Substitutions in a nanobody designed against UPF0147 protein Aboo_0645

Target, the archaeal UPF0147 protein Aboo_0645: MSDKDKLYQEIVSMMEELSEDTSLPRNIRKGISNAKDILTKKEQALDVRIASAIFALDEIANDPNIPVHGRTMVYMIMGKLETLSKELSS

Starting nanobody: QWQLVESGGGLVQAGGSLRLSCTASGFTGTIEVMGWYRQTAGNEREWVAFITDRGNTIYADSVKGRFTISRDNAKNTVYLQMNSLKPEDTAVYYCAARVRDIYGARSYWGQGTPVTVSS

Computed backbone of the complex, before any changes:
């Protein structure tokens, strides 16, 4: 697997795990699952999938009900998506 | 200051069409992605469609084949052509954008434009 493929799979795995974390409110888990669904729409170009997933995650991170550990993980996922996105632009 | 201004909402009969537009102004960076969310009464906002600065598009399954997003880069405007409208499409539609400058990226939302689809 390329380094990009490894990063992509790591991101998806992180989103899967976080979407199932019962310490997070239900609406937060659903929001993360929706962002993962956007990213994994493999029929679409990777750039729009990444940008749209980041956008959806930013909304979730700003939800006032998100616990600190959840917000930290969402920002970590967003950072990894930004890194993946930069690989596409070069 | 960044502003997103929506227009084109209104009342339409089922099966009809509407065209929403959203113009971004005051921007000093790059608009990486623009698109639309919608919110029905008593529910959370849901994404509808997005388009990147390269013109690549993505649609929610519920609107795929009926809605088309497009952009006019010269006017910093995106459009949402909504065809074959259903009562279930009744919602407030929010324009949204993610903008990047030398300090990073930020998300912006418009005030929303209501769409009502009557049976």
């Amino acid at each position: 697997m390329s380094d990009k493929d490894k990063l992509y799979q790591e991101i998806v795995s992180m989103m899967e795990e976080l979407s199932e974390d019962t310490s997070l409110p239900r609406n937060i888990r659903k929001g993360i699952s929706n962002a993962k669904d956007i990213l994994t729409k493999k029929e679409q170009a990777l750039d729009v999938r990444i940008a749209s997933a980041i956008f959806a995650l930013d909304e979730i991170a700003n939800d006032p009900n998100i616990p600190v550990h959840g917000r930290t993980m969402v920002y970590m996922i967003m950072g990894k998506l930004e890194t993946l996105s930069k690989e596409l632009s070069s | 200051q960044w502003q997103l201004v929506e227009s084109g909402g209104g009342l339409v009969q089922a099966g009809g069409s509407l065209r929403l537009s959203c113009t971004a102004s005051g921007f000093t960076g790059t608009i990486e992605v623009m698109g639309w969310y919608r919110q029905t009464a008593g529910n959370e906002r849901e994404w509808v469609a997005f388009i990147t600065d390269r013109g690549n598009t993505i649609y929610a399954d519920s609107v795929k084949g009926r809605f088309t997003i497009s952009r006019d880069n010269a006017k910093n405007t995106v459009y949402l052509q909504m065809n074959s409208l259903k009562p279930e499409d009744t919602a407030v539609y929010y324009c949204a954008a993610r903008v990047r400058d030398i300090y990073g990226a930020r998300s912006y939302w418009g005030q929303g434009t209501p769409v009502t689809v009557s049976s």

The site was largely helical. Target F55 lay against binder V33, Y37, F50, A96, R98, S107 and W109. The binder's CDR2 loop covered target D47 and V48, and its CDR3 arginines faced acidic target residues D58 and E82. Numbering is sequential along each chain and follows no antibody scheme. All structures and binding effects were computed, and none was tested experimentally.

The first design carried R98H. Binder R98 had rested on target I54 and F55 and formed salt bridges with D58 and E82. The substitution yielded a binder predicted to grip less firmly than the start. Histidine kept only the F55 contact, probably being too short and too weakly charged to pair with the acids.

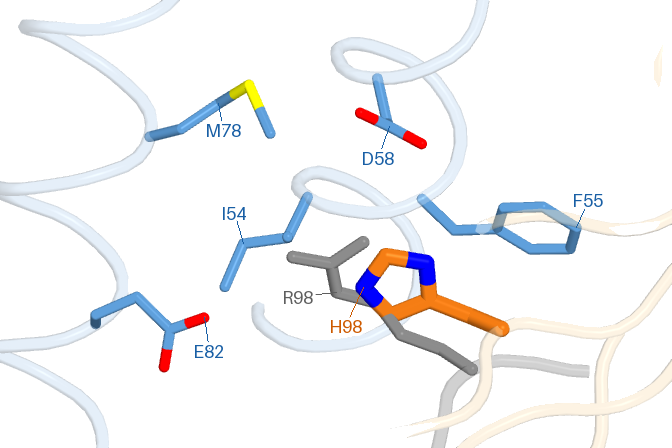
R98H near target I54, F55, D58, M78 and E82, with the old side chain gray, the new one orange and target residues blue. The close-ups each come from a single predicted structure, whose polar contacts are dashed; the description keeps to bonds found in a majority of the models.

F50I and A97F came next. Binder F50 had contacted target S52 and F55, while A97 grazed F55. The variant was expected to bind less tightly than the start. I50 added target V48 and F97 stayed peripheral, but binder W47 and I58 lost target K41, and R98 lost its bridge to target D58. Either substitution could have shifted the interface.

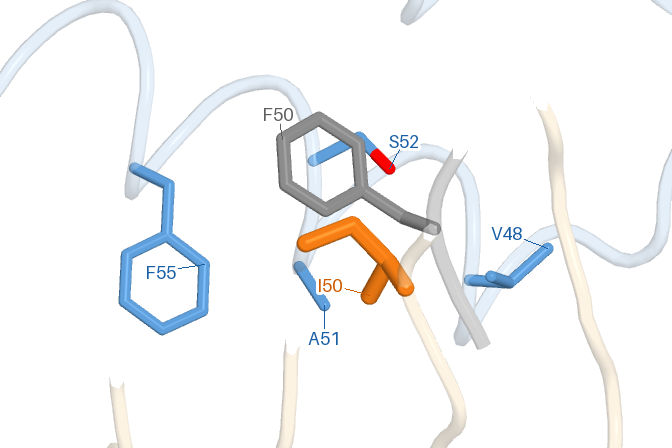
F50I beside target V48, A51, S52 and F55.

N56H was paired with Y59E. Binder N56 had touched target A45, D47 and V48, hydrogen bonding to D47, and Y59 hardly reached target K41. Predicted binding surpassed that of the start, making this the best design so far. Both new residues kept the old contacts, which left the gain unexplained.

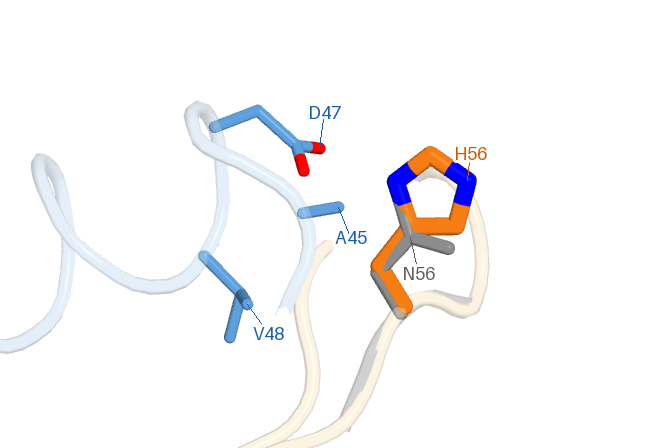
N56H beside target A45, D47 and V48.

E59D and R100S were made on that background. Binder E59 had skimmed target K41, and R100 had paired with target E82. With both substitutions, the binder was expected to bind less tightly. D59 remained marginal and S100 made no lasting contact, so the missing salt bridge was a plausible cause.

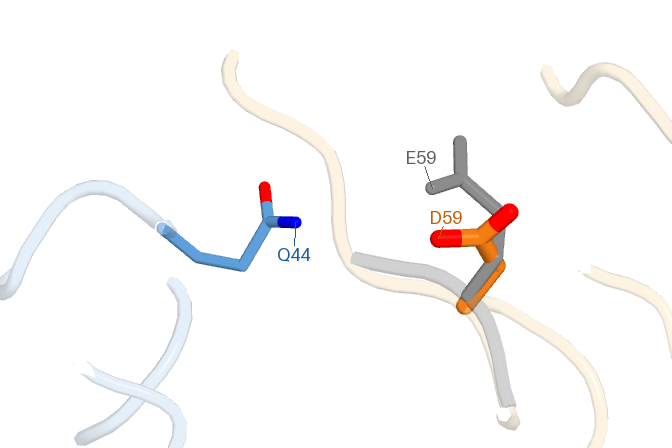
E59D near target Q44.

The next design combined I58R and A97I. Binder I58 had lain against target I38, K41, Q44 and V48, with A97 at the edge of F55. The pair yielded a far weaker predicted grip than the best design so far. R58 met target A45 and V48 and bridged to D47, while I97 stayed peripheral. Binder W47 moved from target I38 and K41 to Q44 and V48, suggesting a rearrangement that new charge pairing could not repay.

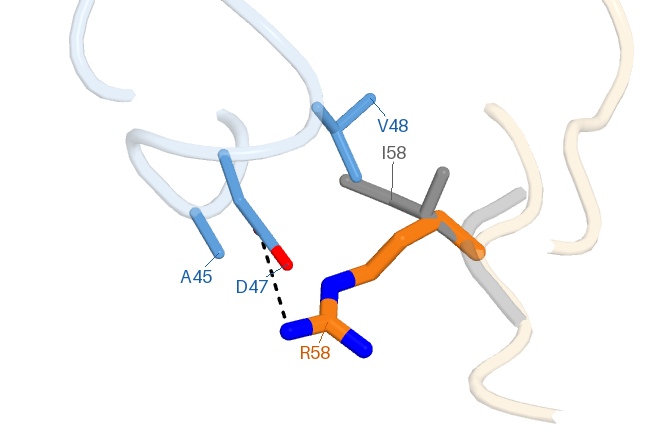
I58R near target A45, D47 and V48, with the old binder laid onto the new pose.

R54K accompanied S107Y. Binder R54 had brushed target D47, and S107 had touched target F55 and hydrogen bonded to D58. The variant was expected to bind far less tightly than the best design so far. K54 stayed marginal, and Y107 met F55 and D58 without the hydrogen bond. Binder R98 lost target I54 and bridged to E82 in place of D58, perhaps crowded by the tyrosine.

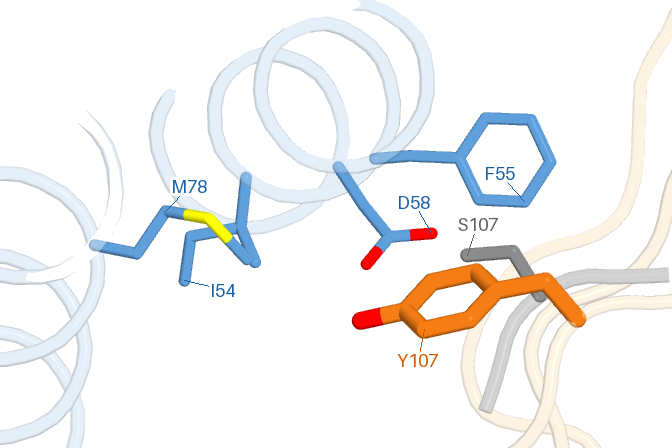
S107Y among target I54, F55, D58 and M78.

E59Y alone restored tyrosine where the binder's glutamate had scarcely touched target K41. Predicted binding trailed that of the best design so far. Tyrosine made equally little contact, so the preference for glutamate may have reflected longer-range attraction to that lysine.

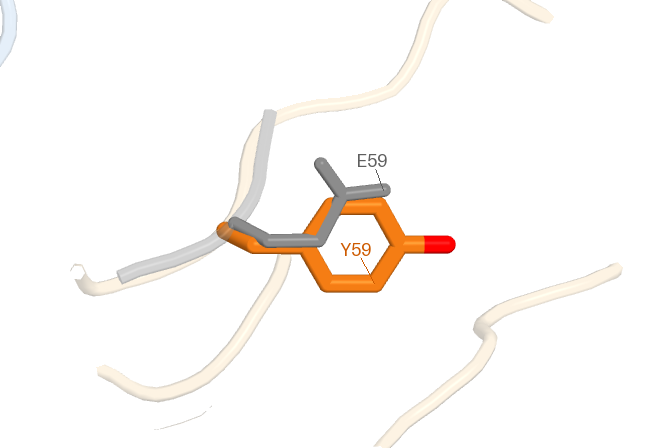
E59Y, with no target residue close enough to draw.

T52N and R98D were tried together. Binder T52 had touched target V48 and hydrogen bonded to D47, while R98 lay along target I54 and F55 and bridged to D58. With these substitutions, much weaker binding was expected. The binder could not be placed reliably, but an aspartate facing the acidic patch would likely be repelled.

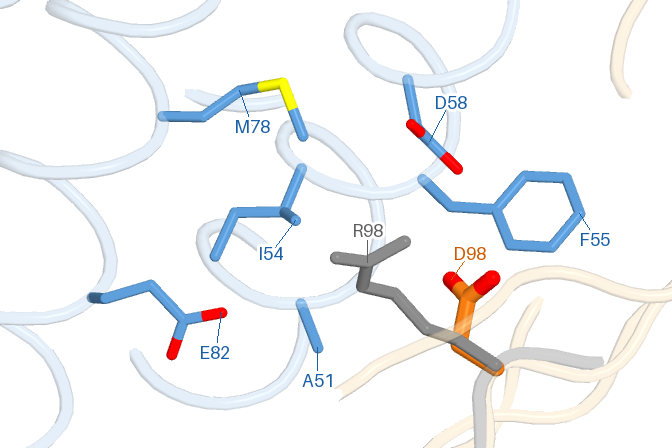
R98D laid onto the earlier design's pose, near target A51, I54, F55, D58, M78 and E82.

R98H and S107Y were then combined, replacing two binder residues that engaged target F55 and D58. This yielded a binder predicted to hold far less firmly than the best design so far. No dependable pose emerged, possibly because both polar partners of D58 had been replaced.

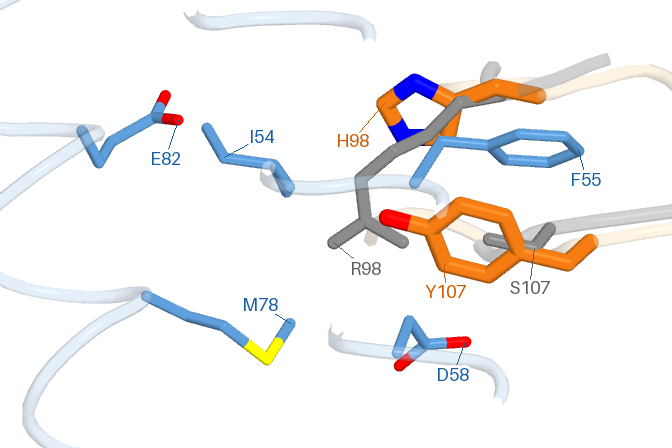
S107Y and R98H with target I54, F55, D58, M78 and E82.

D53S came with the reversion H56N. Binder D53 had made no stable contact, while H56 touched target A45, D47 and V48. The variant was expected to bind more tightly than the best design so far and took its place. N56 kept those contacts and the D47 hydrogen bond, S53 stayed free, and binder K64 lost its bridge to target E43. The contacts did not explain the gain, though removing a negative charge might suit this acidic site.

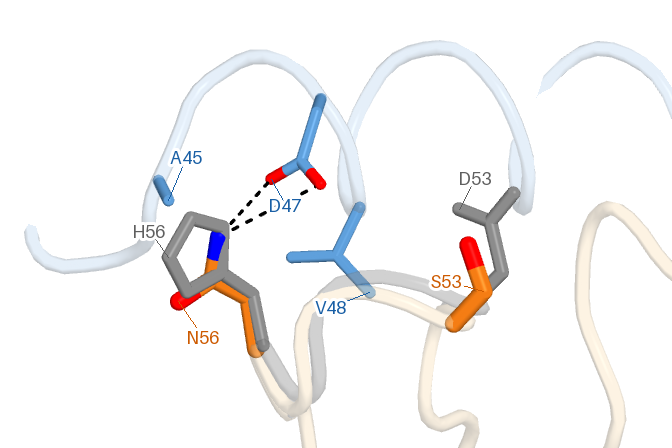
H56N and D53S with target A45, D47 and V48.

V33T was made on this new background, where binder V33 sat against target A51. Predicted binding fell far behind that of the best design so far. T33 touched A51 and F55, but binder Y37 lost target F55 and W109 lost a hydrogen bond to target E59. Threonine resembles valine in shape, so the likely cost was a hydroxyl in a nonpolar patch.

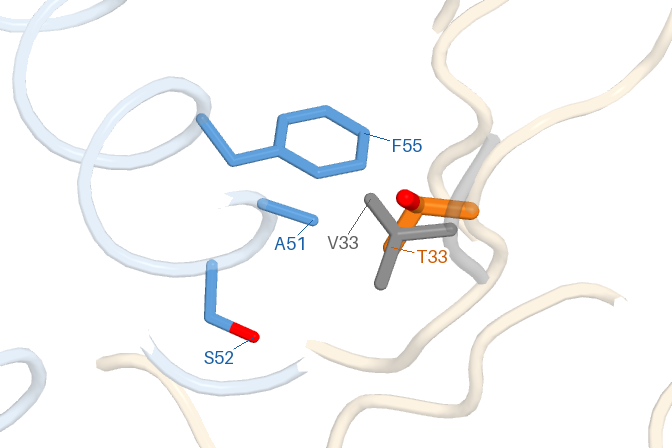
V33T beside target A51, S52 and F55.

T52V was paired with R54K. Binder T52 had contacted target D47 and V48, and R54 had grazed D47. With both, the binder was expected to bind about as tightly, and neither was kept. V52 retained only V48, while binder V33 gained target F55 and K64 regained target E43. The threonine's hydrogen bond to D47 seemed dispensable or compensated.

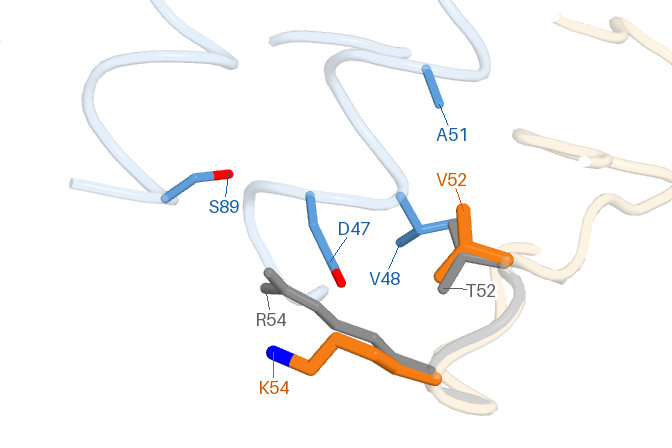
T52V and R54K with target D47, V48, A51 and S89.

S107D replaced the binder serine that touched target F55 and hydrogen bonded to D58. It yielded a weaker predicted grip than the best design so far. Aspartate still met F55 but put a negative charge beside D58, probably exchanging attraction for repulsion.

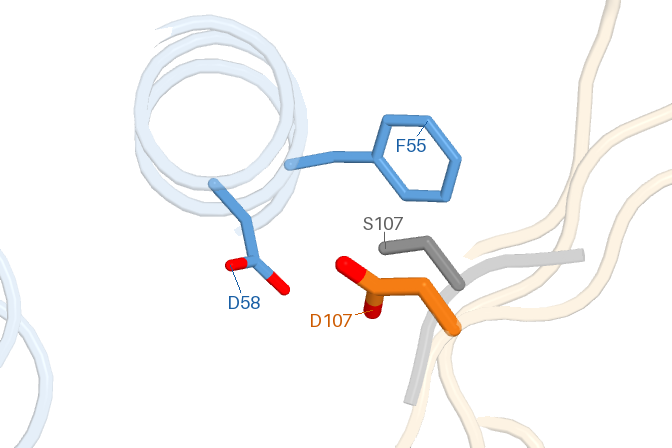
S107D beside target F55 and D58.

S107N replaced the same serine next to target F55 and D58. The variant was expected to bind more tightly and became the best design so far. Asparagine rested on F55 and traded the D58 hydrogen bond for bonds to the F55 backbone and target E59. Its neutral amide can donate hydrogen bonds, which likely explained the contrast with aspartate.

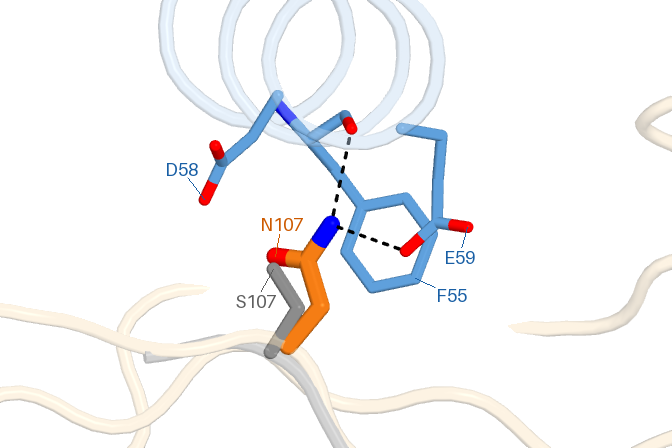
S107N beside target F55, D58 and E59.

F50G and Y108R followed. Binder F50 had lain on target S52 and F55, while Y108 only skimmed F55. Predicted binding resembled that of the best design so far, which was retained. Both new residues made little contact, and binder I58 gained target R49. The ring at 50 appeared unnecessary, at least alongside R108.

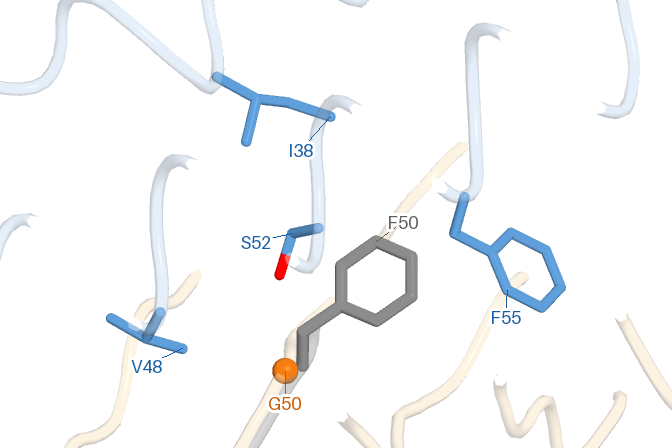
F50G near target I38, V48, S52 and F55.

E32D shortened a binder acid that sat close to target E82. With it, the binder was expected to bind about as tightly, and it was not kept. D32 left the like charge and brushed target A51, suggesting that the repulsion had cost little.

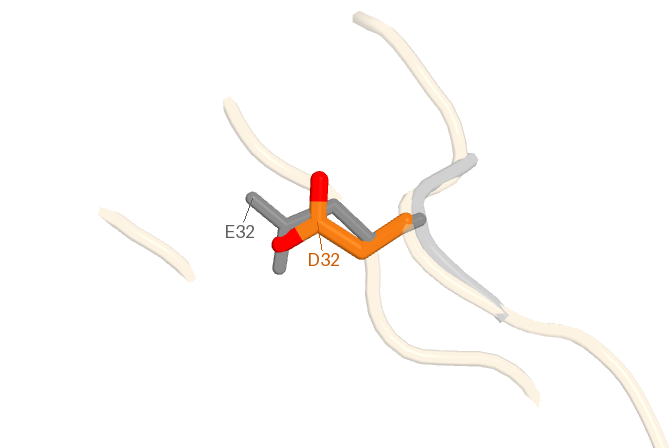
E32D, with no target residue near enough to show.

I58Y was combined with A96K. Binder I58 had contacted target K41, Q44 and V48, and A96 had sat against target F55. The pair yielded a binder predicted to grip far less firmly than the best design so far. Its placement was uncertain. Either a bulky ring at 58 or a long, charged side chain against F55 could have spoiled the fit.

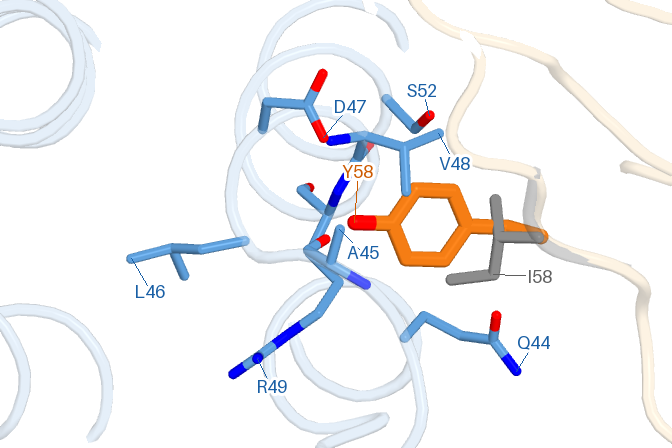
I58Y laid onto the earlier design's pose, near target Q44, A45, L46, D47, V48, R49 and S52.

V33I enlarged the binder valine resting on target A51. The variant was expected to bind about as well as the best design so far and was not carried forward. Isoleucine reached both A51 and S52, suggesting room for a slightly larger nonpolar group.

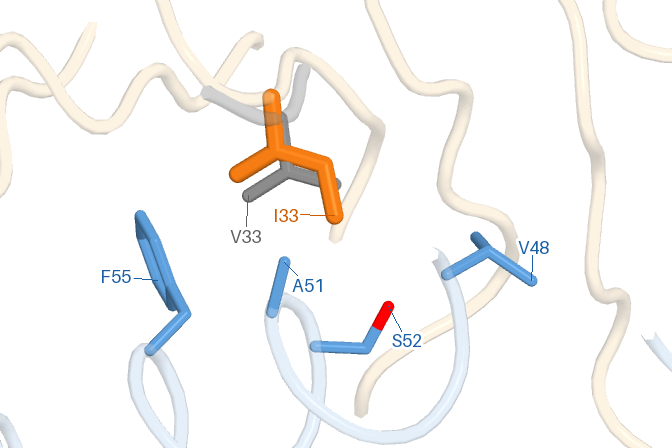
V33I beside target V48, A51, S52 and F55.

N56T came with R98Y. Binder N56 had touched target A45, D47 and V48, while R98 lay on target I54 and F55 and bridged to D58. Predicted binding trailed far behind that of the best design so far. No trustworthy pose was available to explain this, though losing the arginine's charge would fit the earlier substitutions at 98.

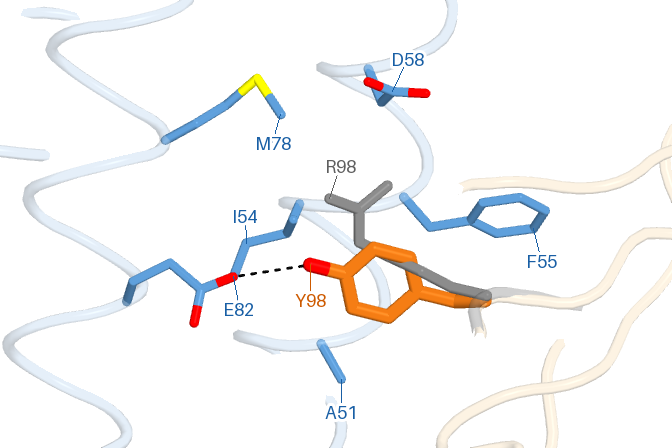
R98Y with target A51, I54, F55, D58, M78 and E82.

The best design overall carried D53S, Y59E and S107N. Its interface was modeled with confidence, and its predicted binding was far stronger than that of the start.

Final nanobody: QWQLVESGGGLVQAGGSLRLSCTASGFTGTIEVMGWYRQTAGNEREWVAFITSRGNTIEADSVKGRFTISRDNAKNTVYLQMNSLKPEDTAVYYCAARVRDIYGARNYWGQGTPVTVSS

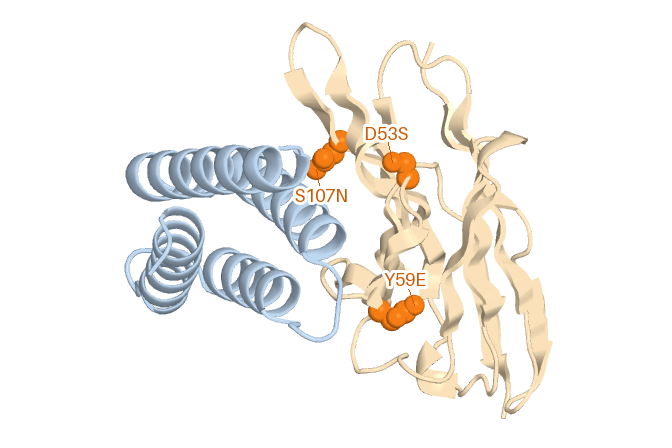
The final complex, with the target pale blue, the binder pale orange and side chains that differ from the start as orange spheres.

The predictions favored a binder that surrounded target F55 with nonpolar and aromatic groups, here Y37, F50, A96 and W109, and offered positive charges or hydrogen bond donors to the nearby acids. That meant arginine at binder 98 for target D58, asparagine at 107 for target E59 and the F55 backbone, and probably arginine at 100 for target E82. Binder 33 needed a nonpolar side chain, valine or isoleucine, against target A51. Around target V48, the favored binder kept N56 and I58, and at the rim glutamate was preferred to tyrosine at binder 59. Binder positions 32, 50 and 52 showed some latitude.

The predictions argued against replacing binder R98, adding a hydroxyl at 33 or placing an acid at 107. Tyrosine at 107 and larger side chains at 58, 96 and 97 also looked unfavorable, though these were seen only in paired substitutions.